The target is a hexosyltransferase from Ixodes ticks, possibly a single domain of it. Its site combines an exposed strand, neighboring helices and the C-terminal tail, with both hydrophobic and basic side chains.

Target sequence: MFFIHSAAGHQVHRKVIRQFVGNAALSTAHDWTTVFFVGISKNRTASRAVQDEATKYGDVVILPYEDTYRNLTYKFVYGMKWTLEFCPSVKYIVKFDDDMVANLVRVVRYLRRLRASPGSEIHCYVWNRKTVHRETESPWYLPSDVYPRDTFPDYCSGRAIFFKSEALRRLYSASFCLPFHGIDDVYVTGDAALWAKDHWSGKGELTIAMLRCI

Starting binder, a 94-residue minibinder: MIFFEPYEDEDGLKLRVRDEDGKSADFMLFFDEDGDPFLFGIIEVSPEALELLEALMDLYDSIKDPELKRRLAEAYARGDVEEFARLLREYLRR

At the start, the binder's fourth strand makes backbone hydrogen bonds to target Asp99, Val101 and Asn103. Its first helix lies against target Phe20, and an acidic loop faces target Arg106, Arg109 and Arg113. All structures and binding effects here are computed estimates that only experiments could confirm.

The first candidate has tryptophan in place of Met28 and valine in place of Phe40, and is predicted to impair binding. The tryptophan keeps methionine's contact with target Arg159 and adds Tyr125, while the valine preserves the backbone bond to target Val101. However, binder Leu39, Ile42 and Val45 lose some packing, which may outweigh the addition.

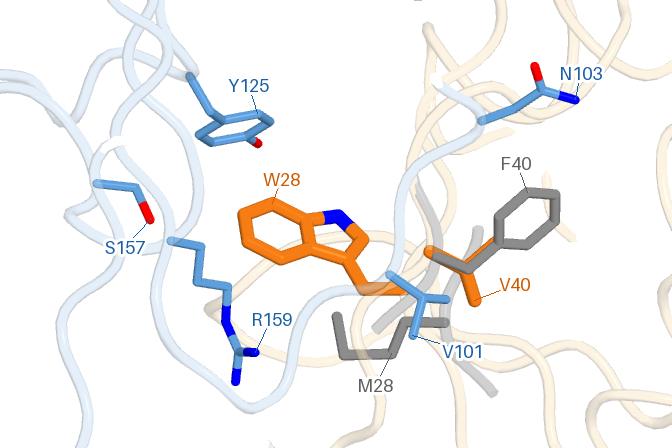
Tryptophan in place of Met28 and valine in place of Phe40 near target Val101, Tyr125 and Arg159, with old side chains gray, new ones orange and target residues blue. Throughout, dashed lines are the polar contacts of just the one model drawn; the text counts only contacts that most of the models share.

Leucine in place of Phe38, with glutamate in place of Pro47, gives a predicted gain. Leucine keeps the backbone bond to target Asn103 and the packing against Arg106, trading Tyr110 and Phe162 for Val107. Proline only grazed target Val12, whereas glutamate forms a salt bridge with target Lys15. Either replacement could be responsible, and both enter the current lead.

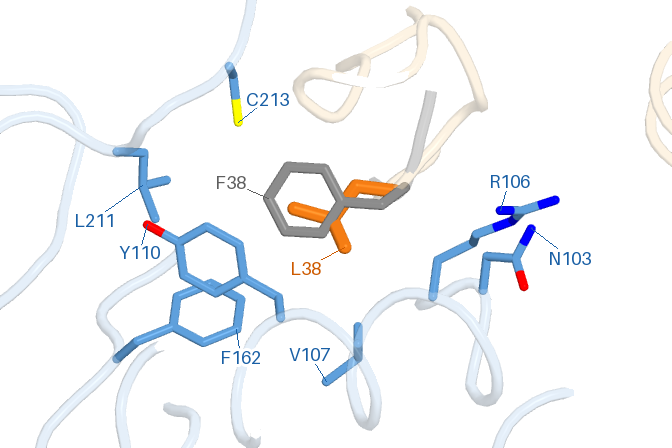
Leucine in place of Phe38, near target Asn103, Arg106, Val107, Tyr110 and Phe162.

With aspartate in place of Val45, the candidate is far inferior by the score. Valine nestles among target Val12, His13, Val16 and Asp99, but aspartate holds only His13, and the binder's Glu47 bridge disappears. A carboxylate probably fits poorly beside hydrophobic side chains and another acid.

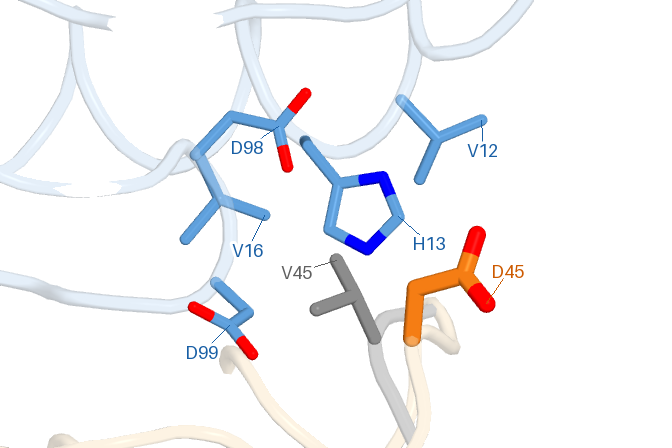
Aspartate in place of Val45, near target Val12, His13, Val16 and Asp99.

Valine in place of Phe40, now alone, leaves predicted binding about the same. The backbone bond to target Val101 survives, and the valine packs against that residue while binder Ile42 stops doing so. This hints that tryptophan caused the earlier loss, although the lead has changed since.

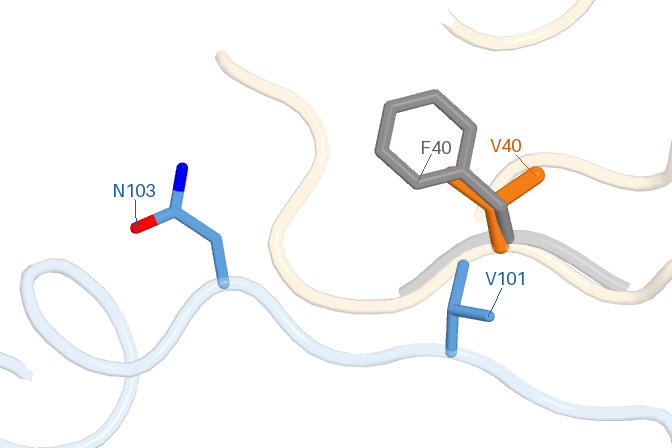
Valine in place of Phe40, near target Val101 and Asn103.

Combining aspartate in place of Glu33 with serine in place of Glu74 is neutral by the score. The shorter acid retains the salt bridges to target Arg113 and Arg212, and serine gives up only a marginal touch on target Ile214.

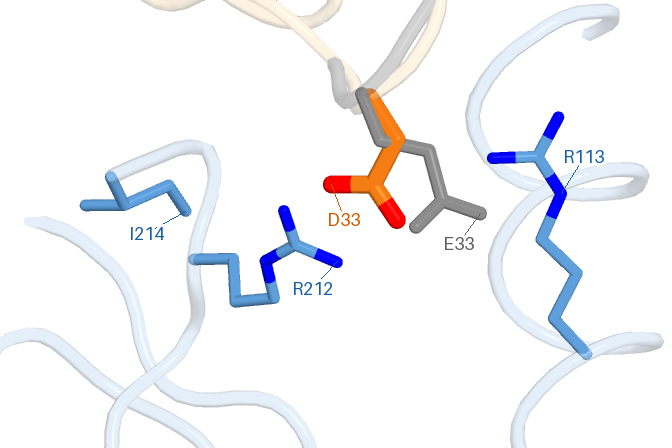
Aspartate in place of Glu33, near target Arg113 and Arg212.

Tyrosine in place of Glu54 brings no clear predicted change. Both side chains lie against target Phe20, so an aromatic partner seems to offer no advantage here.

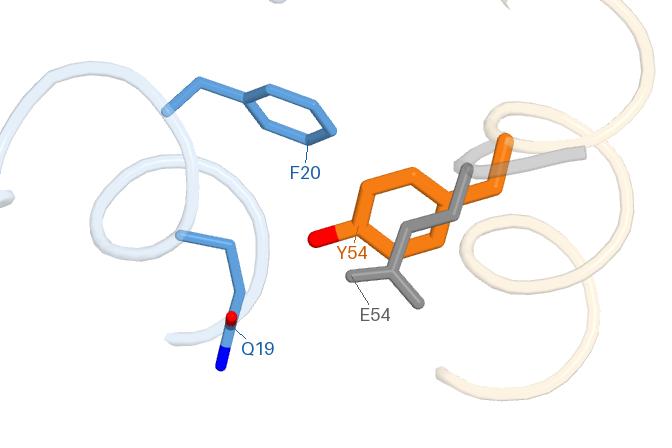
Tyrosine in place of Glu54, near target Gln19 and Phe20.

Arginine in place of Ser46 is predicted to improve binding, and joins the current lead. Like serine, it only brushes target Val12 and Val16. Binder Phe30 gains packing against target Arg159 elsewhere, but the local contacts do not explain the improvement.

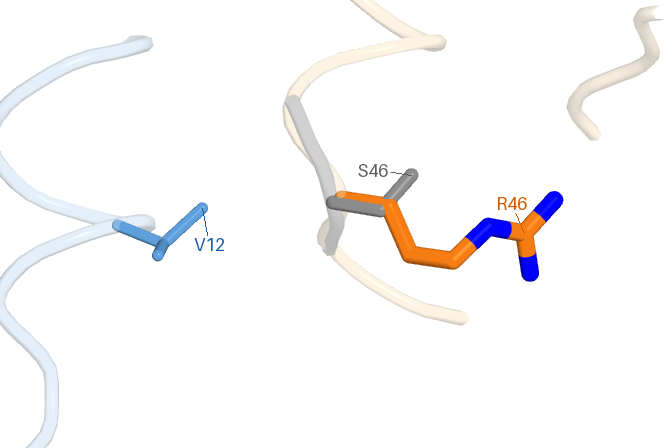
Arginine in place of Ser46, near target Val12.

The candidate with alanine in place of Leu50 is superior by the score and becomes the current lead. Leucine touched target Gln19 and Phe20, while alanine touches only Phe20. Perhaps the smaller side chain lets the helix settle more comfortably against the ring.

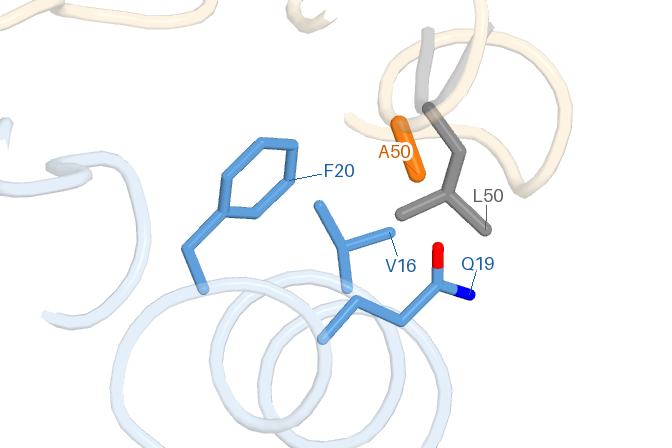
Alanine in place of Leu50, near target Val16, Gln19 and Phe20.

Serine in place of Met57 produces a predicted loss. Methionine spans target Phe20 and Asn103, but serine reaches only Phe20, and binder Pro37 loses its hydrogen bond to Asn103. A long, nonpolar side chain probably fills this space better than a short, polar one.

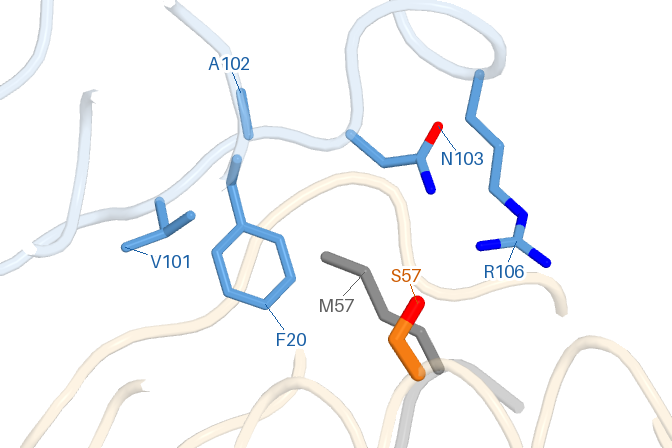
Serine in place of Met57, near target Phe20 and Asn103.

Putting leucine in place of Ala73 makes little difference to the score. Alanine is barely within reach of target Ile214, and leucine finds no lasting contact, so the added bulk appears to go unused.

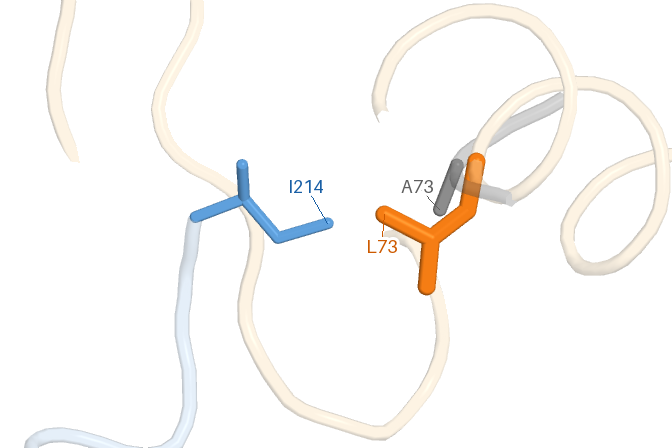
Leucine in place of Ala73, near target Ile214.

With leucine in place of Phe30, predicted binding holds steady. The ring's packing against target Met100 and Arg159 gives way to a contact with Cys213, possibly an even trade.

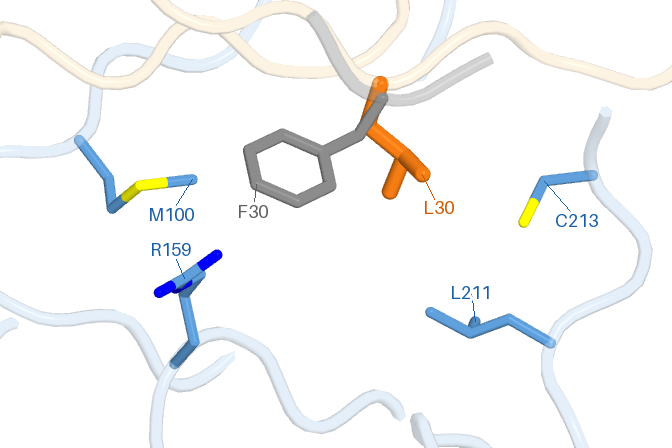
Leucine in place of Phe30, near target Met100, Arg159 and Cys213.

Tyrosine in place of Asp32, together with arginine in place of Leu38, gives a large predicted loss. The binder can no longer be placed reliably, so its new contacts are unknown. In the lead, Asp32 just skims target Arg212, while Leu38 sits among target Arg106, Val107, Tyr110 and Phe162. Forcing a positive charge into that largely hydrophobic spot beside an arginine is a plausible cause, though the tyrosine may contribute.

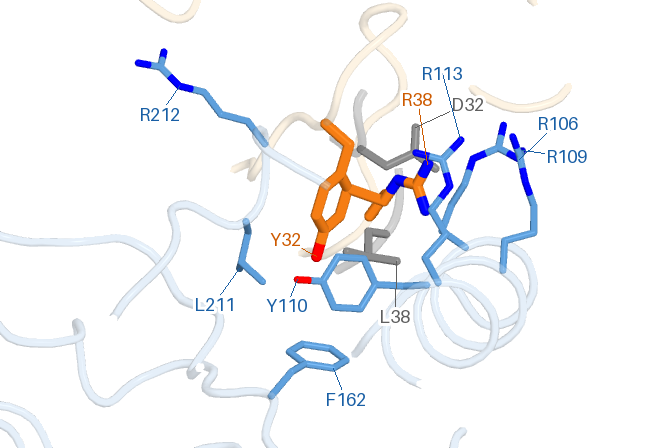
Tyrosine in place of Asp32 and arginine in place of Leu38, near target Arg106, Tyr110, Phe162 and Arg212.

Lysine in place of Glu33 scores about level with the current lead. The salt bridge to target Arg113 becomes a close pairing of like charges, with some packing. That bridge seems dispensable, perhaps because nearby binder aspartates still engage the target's arginines.

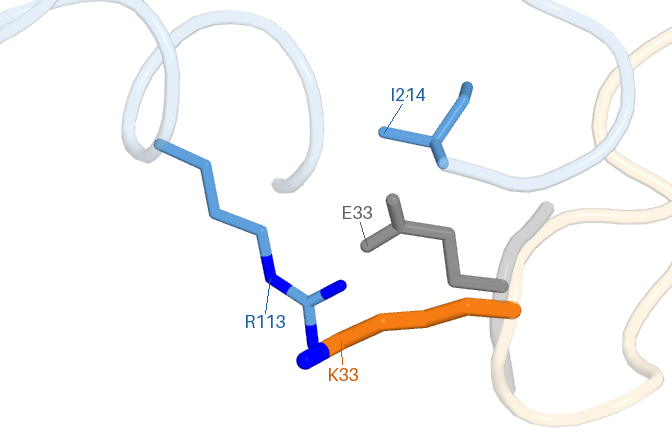
Lysine in place of Glu33, near target Arg113.

A candidate carrying glutamate in place of Phe31 and methionine in place of Ala73 is predicted to impair binding severely. Position 31 exchanges packing on target Cys213 for a backbone bond to Arg212 and contact with Ile214, which the methionine now presses against too. Binder Asp61 loses its bridge to target Arg106. The added tail contacts do not explain the loss; charging a hydrophobic position might, but neither replacement is tested alone.

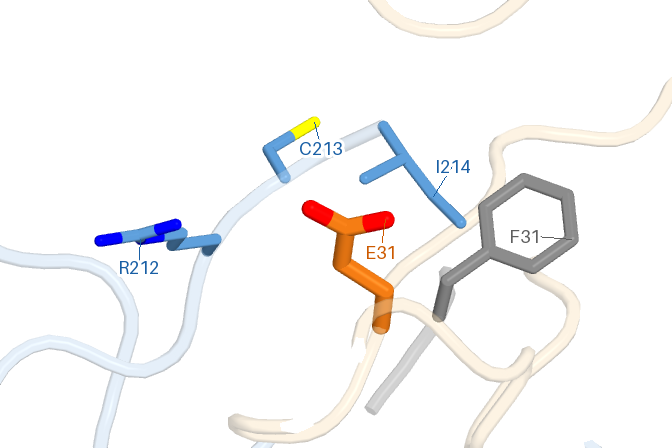
Glutamate in place of Phe31, near target Arg212, Cys213 and Ile214.

Leucine in place of Tyr76 is inferior by the score. It gains packing against target Ile214, where tyrosine had no persistent target contact. The interface offers no clear reason, and tyrosine may instead support the binder's own fold.

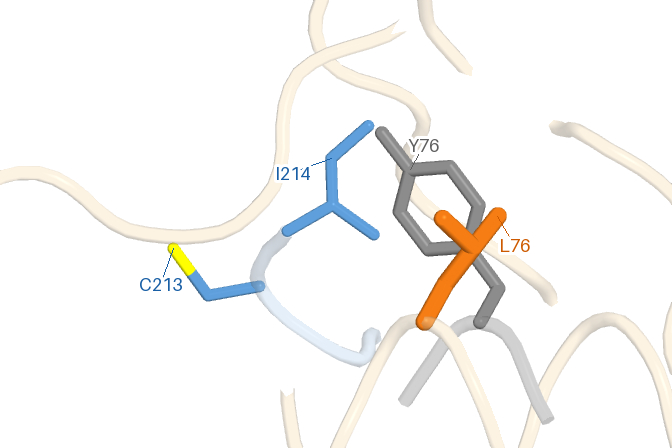
Leucine in place of Tyr76, near target Cys213 and Ile214.

Aspartate in place of Val45, applied to the current lead, is predicted to impair binding. This time it keeps target Val12 and His13 but loses Val16 and Asp99, and binder Glu47 no longer packs against target Lys15. Losses in both backgrounds suggest that this patch prefers a nonpolar side chain.

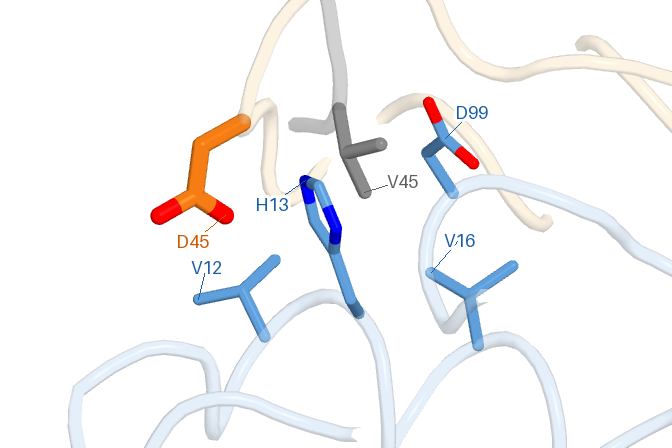
Aspartate in place of Val45, near target Val12, His13, Val16 and Asp99.

Histidine in place of Phe31 has no appreciable predicted effect. Packing on target Cys213 fades to light touches along the tail, so that contact probably contributes little.

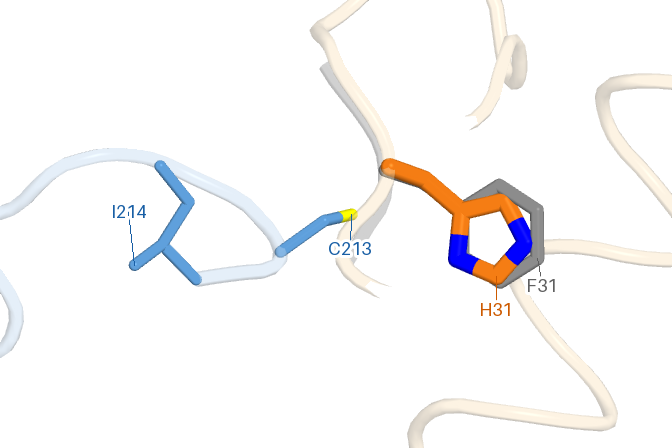
Histidine in place of Phe31, near target Cys213 and Ile214.

For leucine in place of Ile42, the score is essentially unchanged. The backbone bond to target Asp99 and the packing on Val101 both persist. Leucine adds contact with Asp99, while binder Val45 loses touch with target Val16.

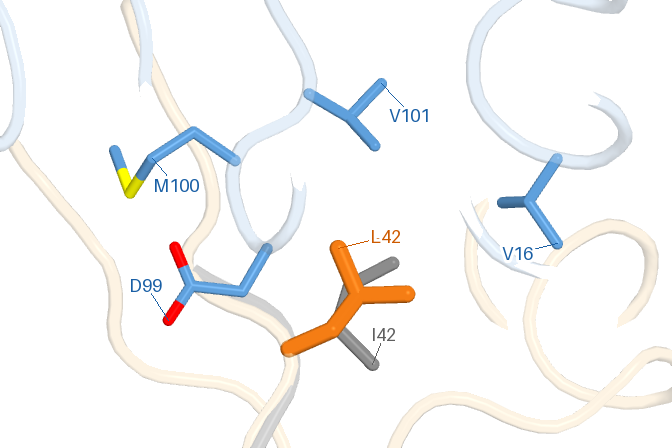
Leucine in place of Ile42, near target Val16, Asp99 and Val101.

The best design overall carries leucine in place of Phe38, arginine in place of Ser46, glutamate in place of Pro47 and alanine in place of Leu50. It is far superior to the start by the score, and its interface is modelled with confidence.

Final binder: MIFFEPYEDEDGLKLRVRDEDGKSADFMLFFDEDGDPLLFGIIEVREEAAELLEALMDLYDSIKDPELKRRLAEAYARGDVEEFARLLREYLRR

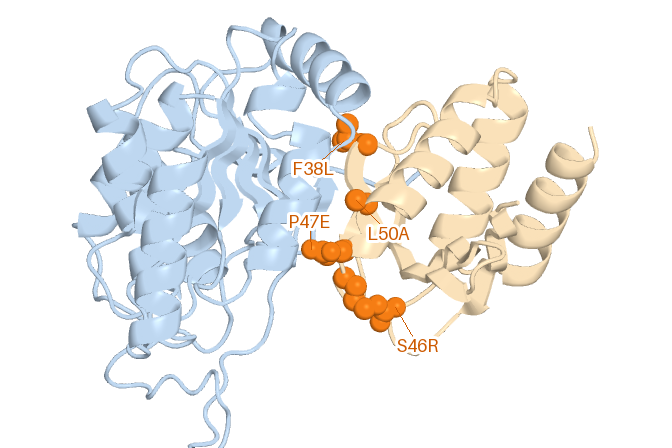
The final complex, with the target pale blue, the binder pale orange and side chains that differ from the start as orange spheres.

The predictions favor a binder that pairs its backbone with the target's strand through positions 38, 40 and 42, with hydrophobic side chains along it. Phenylalanine or valine serves at 40, and isoleucine or leucine at 42. Val45 should stay nonpolar against target Val12 and Val16. Around target Phe20, the preference is for a small residue at binder position 50 and a long, nonpolar one at 57. Leu38 and Glu47, the latter facing target Lys15, are favored as a pair, and Arg46 is favored for unclear reasons. Binder Asp34, Asp36 and Asp61 complement the target's arginines, although they were never varied, while position 33 tolerates either charge.

The predictions argue against aspartate at 45, serine at 57 and leucine at 76. Tryptophan at 28, arginine at 38 and glutamate at 31 are suspect, but appear only alongside other replacements. Extra contact with the target's tail is not, by itself, a route to better predicted binding.